Editing a minibinder against a cyanovirin-N domain-containing protein

The target is a cyanovirin-N domain-containing protein from Eurotiomycetes.

Target sequence: MPDASNGIRLYNEGGFSCRFRVKTGGRDSSQSVTKAFGDNAVWGYDELIGEGFKEGDNCWVSCDIDAGETNHESGGNFLLVSGAGVRLDYEVTGGVWNPSWNGPTRIGK

Starting binder: DEEEDEDDDEFYLDEERVEKKLKKVKDPEHKEAYRDFLKAARKFAAKNPDNKRYRRRIKRLLKDNLEELLEQQ

This is the structural model for those sequences.
């Protein structure tokens, strides 16, 4: 069963810049602004609801890598739950032709 | 370049050598993306002076990604 979360943070730790999205069954969030190496994007519960997500959605993340792979999706999912007190982090690493996701990981931030 | 306060020796790349290799990269989007990556990588290396493993990982990533850009075109 995926972890429940009321918000996630996505880190770019790869050798590229990229733009992030959160996804659920056939539905995408808007795309983040471009994130350079070491930068991150955050989606909170209210933001995702405002983008058409629903309580309990099974979600994952993707990135469009500048000069590289588009729609590189995570293998790990989370459940979007307003009452979950856990922030989950994802990180993408690698290069433009071999990106790899890690996460989600429970972080106190 | 090498005289920026935020740069560490671990992440020092000869700017002239980097630019020489970047000239061979045909796609301007790849060039711009790599320059942004290099700038950000130098900043994060400087922010993490005590994390030698992280800085070494960053240096390796900088090198490997430039080589891949050149090989893939």
């Amino acid at each position: 069963m995926p972890d429940a979360s009321n918000g996630i943070r996505l880190y770019n730790e790869g050798g590229f810049s990229c733009r992030f999205r959160v996804k659920t069954g056939g539905r995408d969030s808007s795309q983040s602004v471009t994130k350079a190496f070491g930068d991150n994007a955050v989606w909170g519960y209210d933001e995702l609801i405002g983008e058409g997500f629903k309580e309990g959605d099974n979600c994952w993340v993707s990135c469009d890598i500048d000069a590289g792979e588009t729609n590189h999706e995570s293998g790990g999912n989370f459940l979007l739950v307003s009452g979950a007190g856990v922030r989950l982090d994802y990180e993408v690493t690698g290069g433009v032709w071999n990106p790899s996701w890690n996460g989600p990981t429970r972080i106190g931030k | 370049d090498e005289e920026e306060d935020e740069d560490d020796d671990e992440f020092y790349l000869d700017e002239e050598r980097v630019e020489k290799k970047l000239k061979k990269v045909k796609d301007p989007e790849h060039k711009e993306a790599y320059r942004d990556f290099l700038k950000a990588a130098r900043k994060f290396a400087a922010k993490n002076p005590d994390n030698k493993r992280y800085r070494r990982r960053i240096k390796r990533l900088l090198k490997d990604n430039l080589e891949e850009l050149l090989e893939q075109q």

Every structure here is computed, so read each effect on binding as a prediction, not a measurement.

Q: The incumbent, our best design so far, is the starting binder. Does its His30Leu edit sacrifice predicted binding strength?

A: No, predicted strength improves. His30, in the binder's third helix, lies against target Ala67 and hydrogen-bonds to its backbone. Leucine gives that up and meets target Trp97, whose broad ring plausibly suits a compact, nonpolar partner. Leu30 is carried forward.

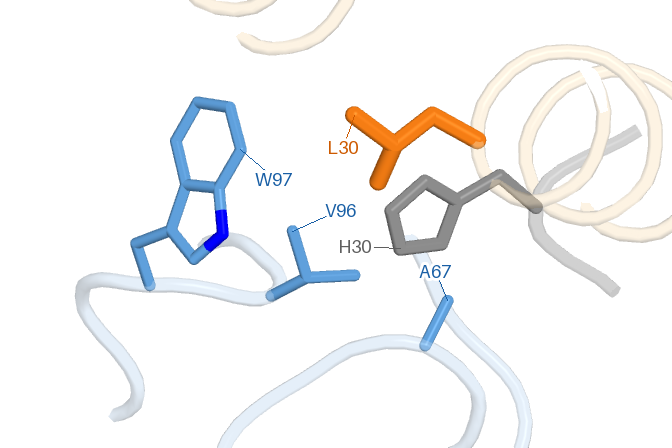
His30Leu near target Ala67, Val96 and Trp97, with the old side chain gray, the new one orange and target residues blue. Dashes in these pictures mark polar contacts in a single prediction; some don't hold up in repeat predictions, and the text doesn't count them.

Q: Might the mutant with Ala33Val, Phe37Tyr and Arg57Glu be expected to bind more poorly?

A: Yes, far poorer binding is expected, and no reliable complex emerges. In the incumbent, Ala33 grazes target Ala67, binder Phe37 rests against target Gly15 and the target's own Phe37, and Arg57 forms a salt bridge with target Glu91. Reversing that charge could cause repulsion, but no edit can be blamed individually.

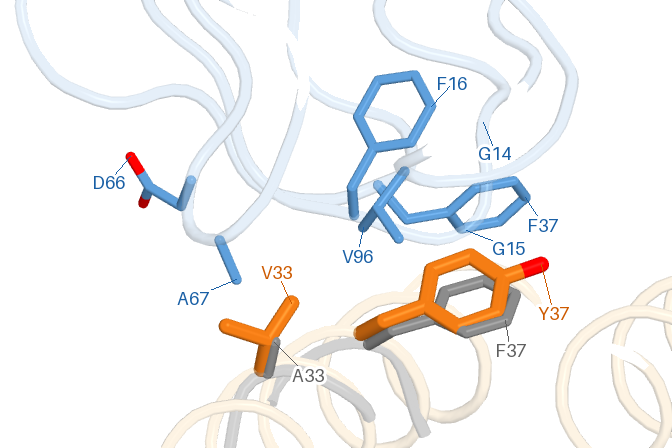
Phe37Tyr and Ala33Val, overlaid on the earlier pose, near target Gly15, Phe37 and Ala67.

Q: True or false: relative to the incumbent, Leu61Tyr would favor binding in the model.

A: False; it is predicted to disfavor binding strongly, leaving no dependable placement. Leu61, in the binder's fourth helix, fits against target Gly14, Gly15, Phe37 and Gly94. Glycines let a partner come right up to the backbone, probably leaving too little room for a tyrosine ring.

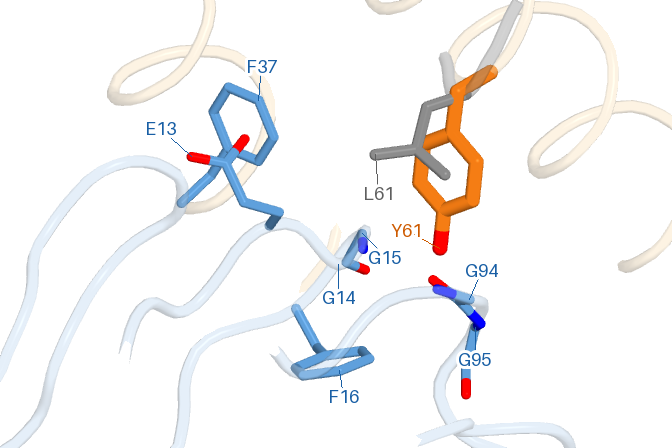
Leu61Tyr, overlaid on the earlier pose, near target Gly14, Gly15, Phe37 and Gly94.

Q: I need a binder at least as good as the incumbent. Does the mutant with Phe37Tyr and Tyr54Arg clear that bar?

A: No, it is predicted to fall far short, and its position on the target is uncertain. Binder Tyr54 had hydrogen-bonded to target Glu13 and touched target Phe37. Both mutants carrying Phe37Tyr have fared badly, perhaps because a hydroxyl fits poorly by target Gly15 and Phe37, though neither isolates that edit.

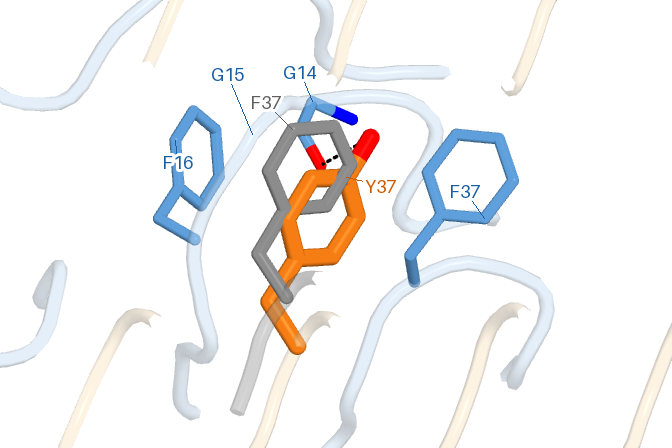
Phe37Tyr near target Gly14, Gly15, Phe16 and Phe37.

Q: Can the Leu30Trp mutant out-bind the incumbent in the prediction?

A: No, it falls far short, with no convincing modelled complex. Binder Leu30 sits against target Trp97. Another tryptophan might seem a natural partner for that ring, but its bulk may exceed the space available.

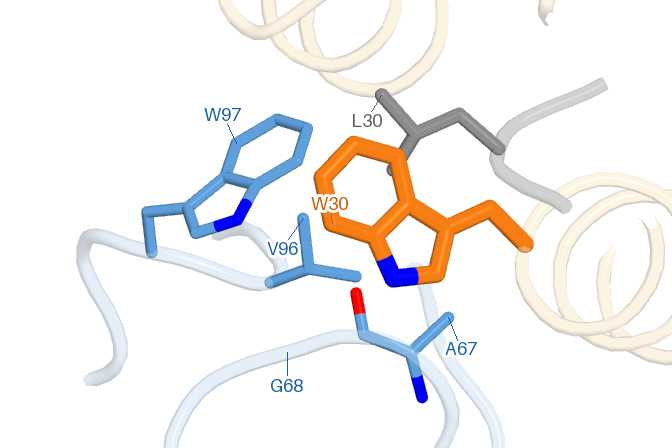
Leu30Trp near target Ala67, Val96 and Trp97.

Q: Would Asn65Thr disrupt predicted binding?

A: Yes, modelled binding is badly disrupted, and the binder finds no clear resting place. Asn65, in its fourth helix, only brushes target Gly15, Gly94, Gly95 and Val96. Such light contacts do not explain so large a loss.

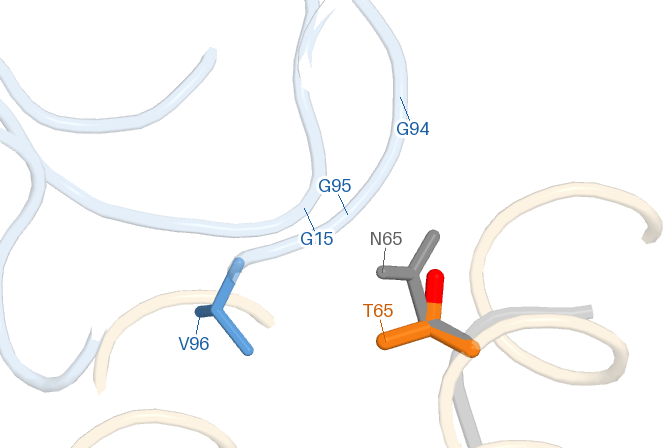
Asn65Thr, overlaid on the earlier pose, near target Gly15, Gly94, Gly95 and Val96.

Q: Does combining Ala41Ile with Phe44Leu sacrifice predicted strength?

A: Yes, a great deal, and the predicted docking becomes unreliable. Binder Ala41 and Phe44, both in the third helix, touch target Phe37, and Phe44 also reaches target Gly38. Isoleucine could crowd a spot where alanine fits, but the edits cannot be separated.

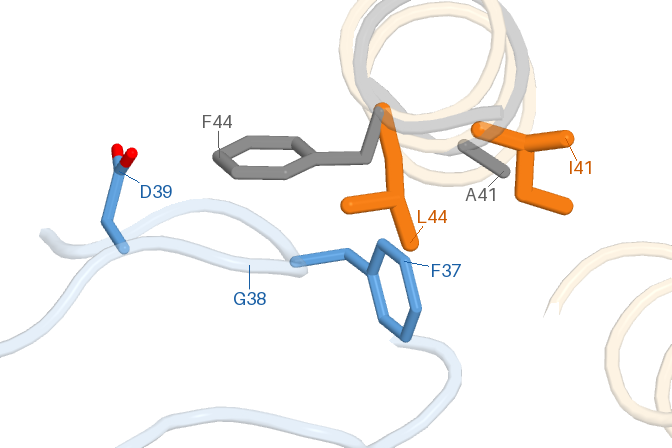
Phe44Leu and Ala41Ile, overlaid on the earlier pose, near target Phe37, Gly38 and Asp39.

Q: Might the Asn65Leu mutant be expected to bind more poorly?

A: Yes, much poorer binding is expected, again without a trustworthy complex. Leucine is close to asparagine in size but cannot hydrogen-bond through its side chain. Still, binder Asn65 merely skims target Gly15 and the Gly94 loop, so the cause is unclear.

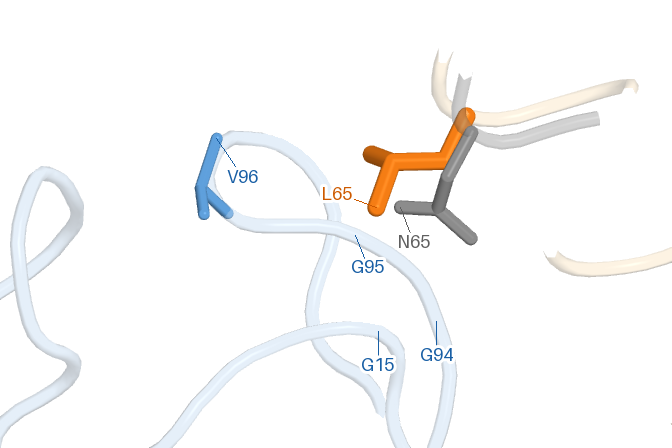
Asn65Leu, overlaid on the earlier pose, near target Gly15, Gly94, Gly95 and Val96.

Q: True or false: relative to the incumbent, Gln72Asn would favor predicted binding.

A: True, the prediction improves. Near the end of the binder's last helix, both amides lie against target Trp97. The shorter one may settle there with less flexibility to lose, although the contacts show no difference. Asn72 joins the incumbent.

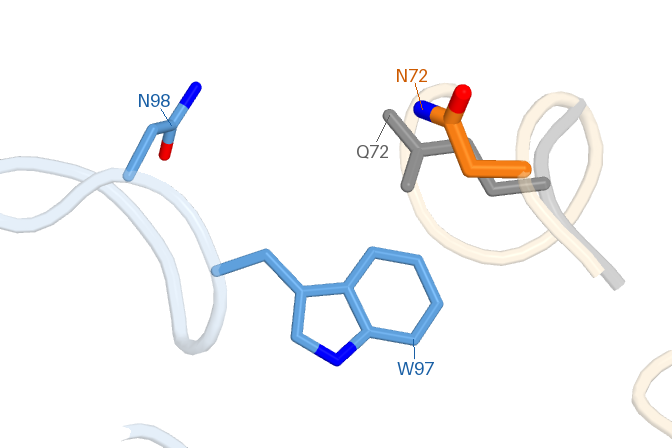
Gln72Asn near target Trp97 and Asn98.

Q: I need at least the incumbent's predicted binding. Does the mutant with Glu29Lys and Phe44Gln deliver it?

A: Yes, and it is predicted to surpass it by far. Binder Glu29 rested on target Ala67, which lysine only grazes. Gln44 keeps the old ring's contacts with target Phe37 and Gly38, while binder Ala41 comes against target Phe37. A slimmer side chain at 44 may let the helix sit closer, but the credit belongs to the pair, and both are kept.

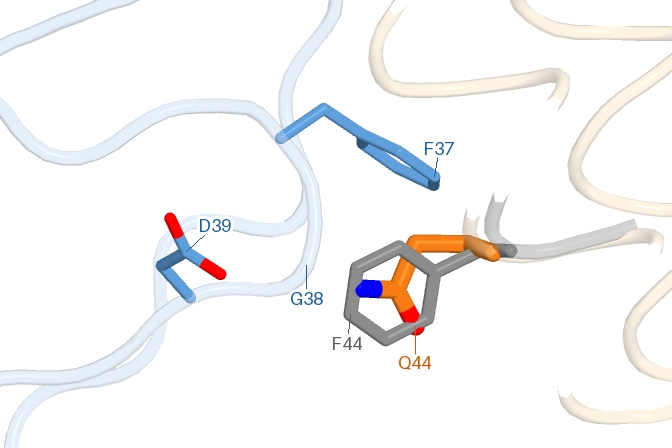
Phe44Gln near target Phe37, Gly38 and Asp39.

Q: Can the Asp27Ser mutant out-bind the incumbent in the model?

A: No, the prediction is about a tie. Neither residue at this binder loop position stays in touch with the target. Nearby Lys29 and Leu30 gain contact with target Ala67, to no evident benefit, and Asp27 stays.

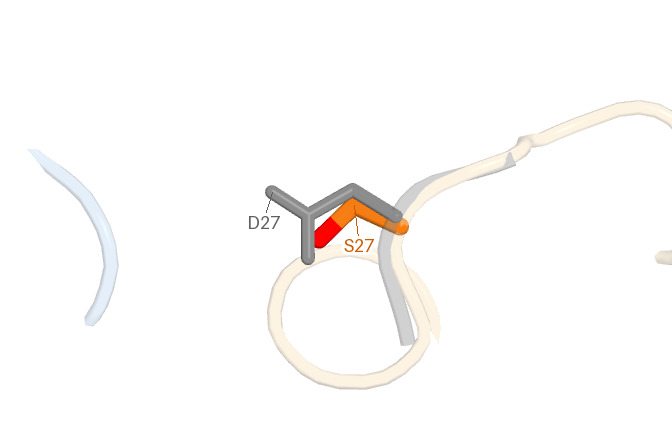
Asp27Ser, with no target residue close enough to draw.

Q: Would Ile58Thr, Leu61Met and Asn65Phe together disrupt predicted binding?

A: Yes, severely; no credible complex is modelled. Binder Ile58 and Leu61 both meet target Phe37, and Leu61 also covers target Gly14 and Gly15. Threonine offers less nonpolar surface, methionine is longer, and phenylalanine brings bulk toward the target's Gly94 loop. Any of these could contribute.

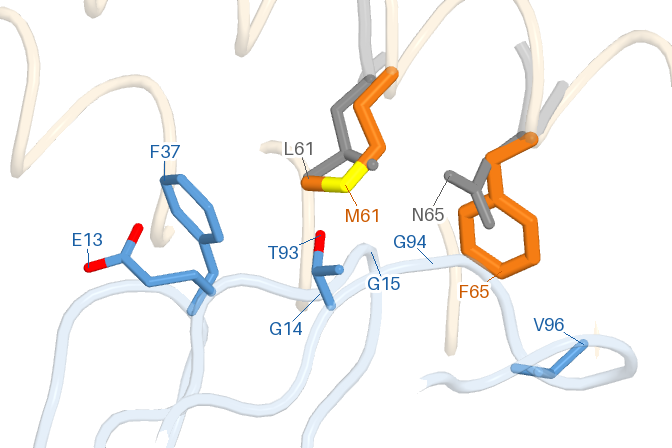
Leu61Met and Asn65Phe, overlaid on the earlier pose, near target Gly15, Phe37 and Gly94.

Q: Does pairing Ala33Lys with Phe37Met sacrifice predicted strength?

A: Yes, heavily, and the binder's modelled placement is doubtful. Its Ala33 sits just within reach of target Asp66 and Ala67, where lysine may be too long. Methionine stays nonpolar but lacks the flat ring that met target Gly15 and Phe37. Either edit could be responsible.

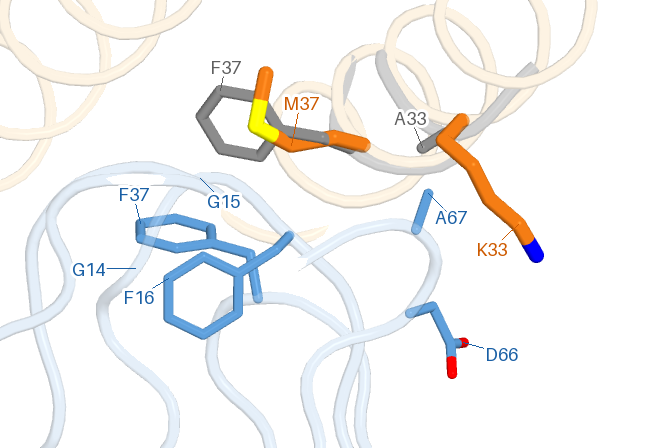
Phe37Met and Ala33Lys near target Gly15, Phe37, Asp66 and Ala67.

Q: Might the mutant with Leu30His and Leu69Ile be expected to bind more poorly?

A: Yes, poorer binding is expected. Binder His30 recovers its hydrogen bond to the backbone of target Ala67 and touches Trp97, as does binder Ile69, like the leucine before it. Elsewhere, binder Tyr54 no longer nestles against target Glu13. This agrees with the earlier preference for Leu30, though Ile69 may share the blame.

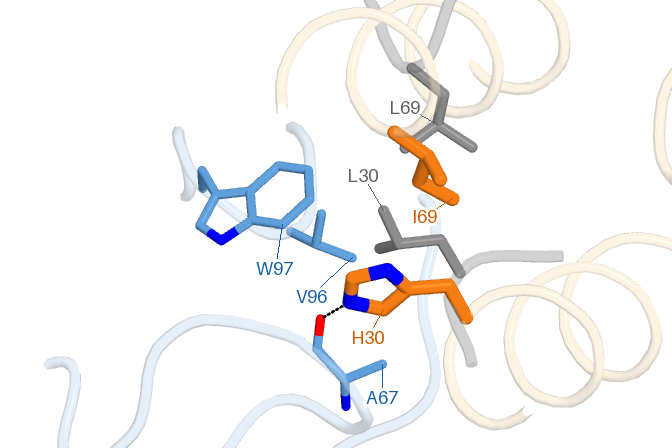
Leu30His and Leu69Ile near target Ala67, Val96 and Trp97.

Q: True or false: relative to the incumbent, Glu32Ala, Asn51Asp and Asn65Val together would favor predicted binding.

A: False; predicted binding is essentially unaffected, and the incumbent stands. Binder positions 32 and 51 make no lasting contact, while Val65 brushes target Gly15, Gly94 and Gly95. The contacts do not explain why valine passes where threonine and leucine did not; the accompanying edits or the changed incumbent may matter.

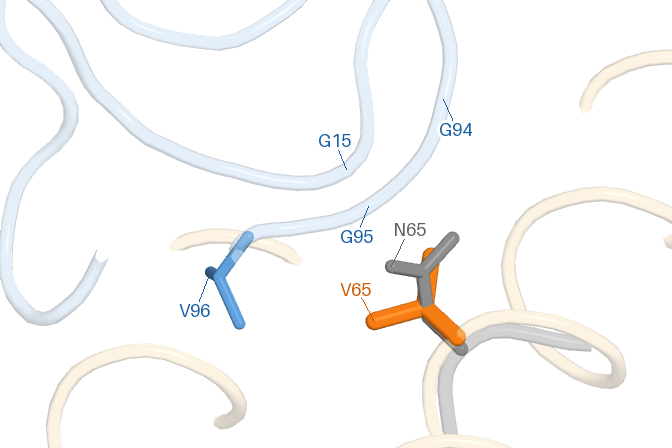
Asn65Val near target Gly15, Gly94, Gly95 and Val96.

Q: I need a binder at least as good as the incumbent. Does the Phe11Leu mutant clear that bar?

A: Yes, it is predicted to roughly match it. Position 11, in the binder's first helix, engages the target with neither side chain, which probably explains the indifference. Phe11 remains.

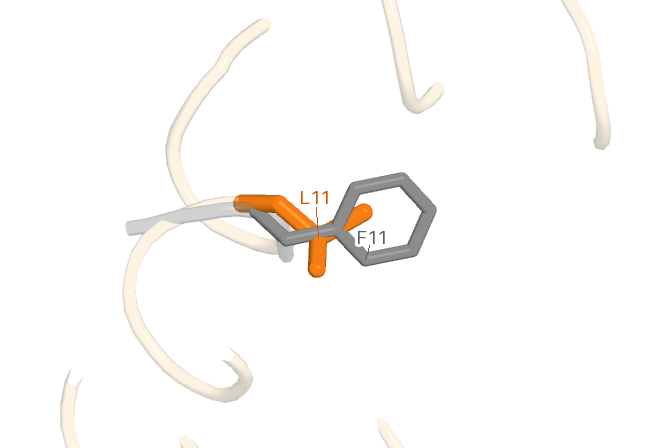
Phe11Leu, with no target residue close enough to draw.

Q: Can the mutant with Glu16Gly and Tyr54Arg out-bind the incumbent in the prediction?

A: No, it is a computed tie, so neither edit is kept. Binder position 16 has no persistent target contact. Arg54 swaps tyrosine's hydrogen bond and packing for a salt bridge with target Glu13, apparently an even trade. That casts more suspicion on Phe37Tyr in their earlier pairing, although the incumbent has since changed.

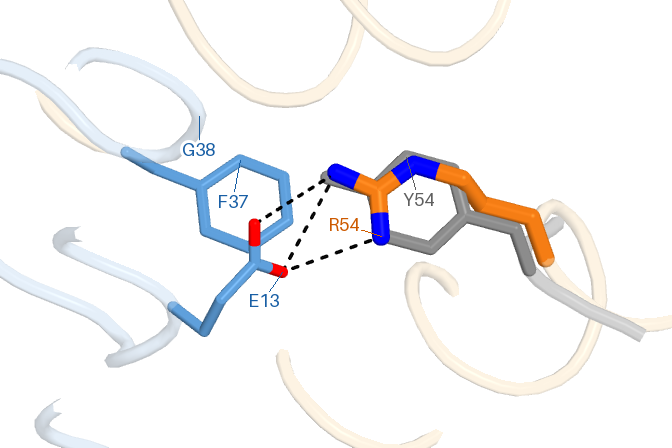
Tyr54Arg near target Glu13, Phe37 and Gly38.

Q: Would Glu4Arg, Asp9Leu and Leu61Val together disrupt predicted binding?

A: No, they enhance predicted binding. Positions 4 and 9, in the binder's first helix, hold no contact with the target. Val61 lets go of target Gly14 and Gly15 but keeps target Phe37. Meanwhile binder Arg57 gains a salt bridge to target Glu13, and binder Asn65 hydrogen-bonds to the backbone of target Gly94. The smaller valine may allow a closer approach, but it is not tested alone. All these edits are carried forward.

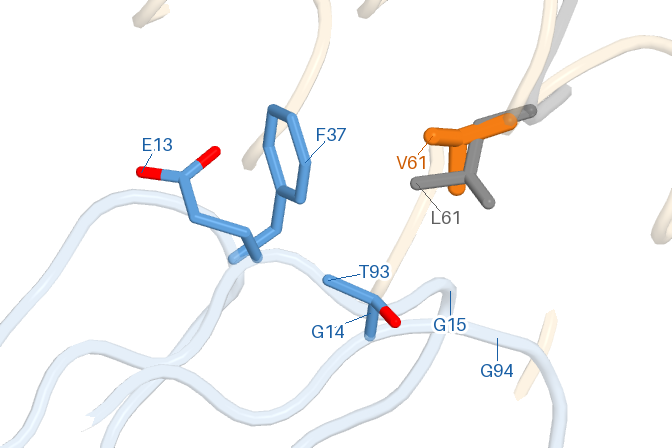
Leu61Val near target Gly14, Gly15, Phe37 and Gly94.

Q: Does Phe37Lys sacrifice predicted binding strength?

A: Yes, drastically, leaving no believable modelled complex. This edit comes alone, so the loss traces to binder position 37. A flexible, charged chain presumably cannot replace a nonpolar ring against target Gly15 and Phe37.

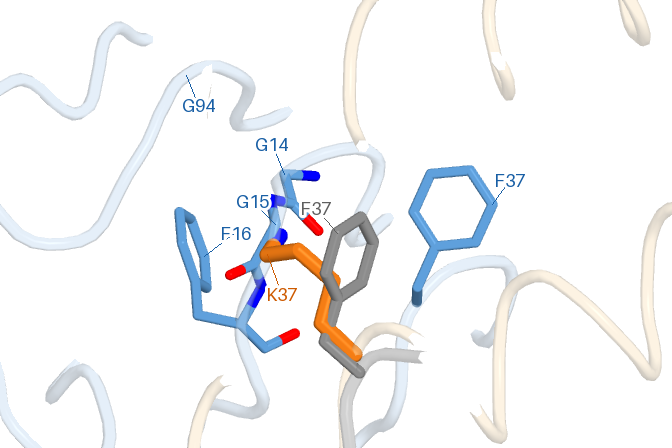
Phe37Lys, overlaid on the earlier pose, near target Gly14, Gly15, Phe16 and Phe37.

The best design overall carries Glu4Arg, Asp9Leu, Glu29Lys, His30Leu, Phe44Gln, Leu61Val and Gln72Asn. It is predicted to bind far better than the starting binder, and its interface is modelled with confidence.

Final binder: DEERDEDDLEFYLDEERVEKKLKKVKDPKLKEAYRDFLKAARKQAAKNPDNKRYRRRIKRVLKDNLEELLENQ

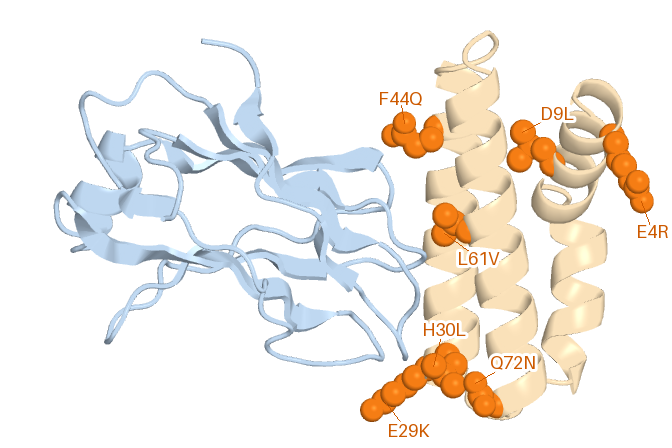
The final complex, with the target pale blue, the binder pale orange and side chains that differ from the start as orange spheres.

What does this target want? The predictions favor a snug, mostly nonpolar surround for its Phe37, built from binder Phe37, Ala40, Gln44, Tyr54, Ile58 and Val61. Phenylalanine is the choice at binder position 37, since every mutant replacing it fares far worse. Position 44 need not be aromatic, and position 61 suits a modest aliphatic side chain.

At target Trp97, they favor leucine at binder position 30 and a short amide at 72, alongside Leu69 and Glu68, which also hydrogen-bonds to target Asn98. Target Glu13 and Glu91 suit positive charge or hydrogen-bond donors, supplied by binder Arg57 and Tyr54, with arginine apparently acceptable at 54. Binder Asn65 offers an amide to the backbone of target Gly94.

The predictions argue against large rings at binder positions 30 and 61, lysine at 37, and threonine or leucine at 65. Added bulk at 33 or 41 and negative charge at 57 are also suspect, though these appear only alongside other edits.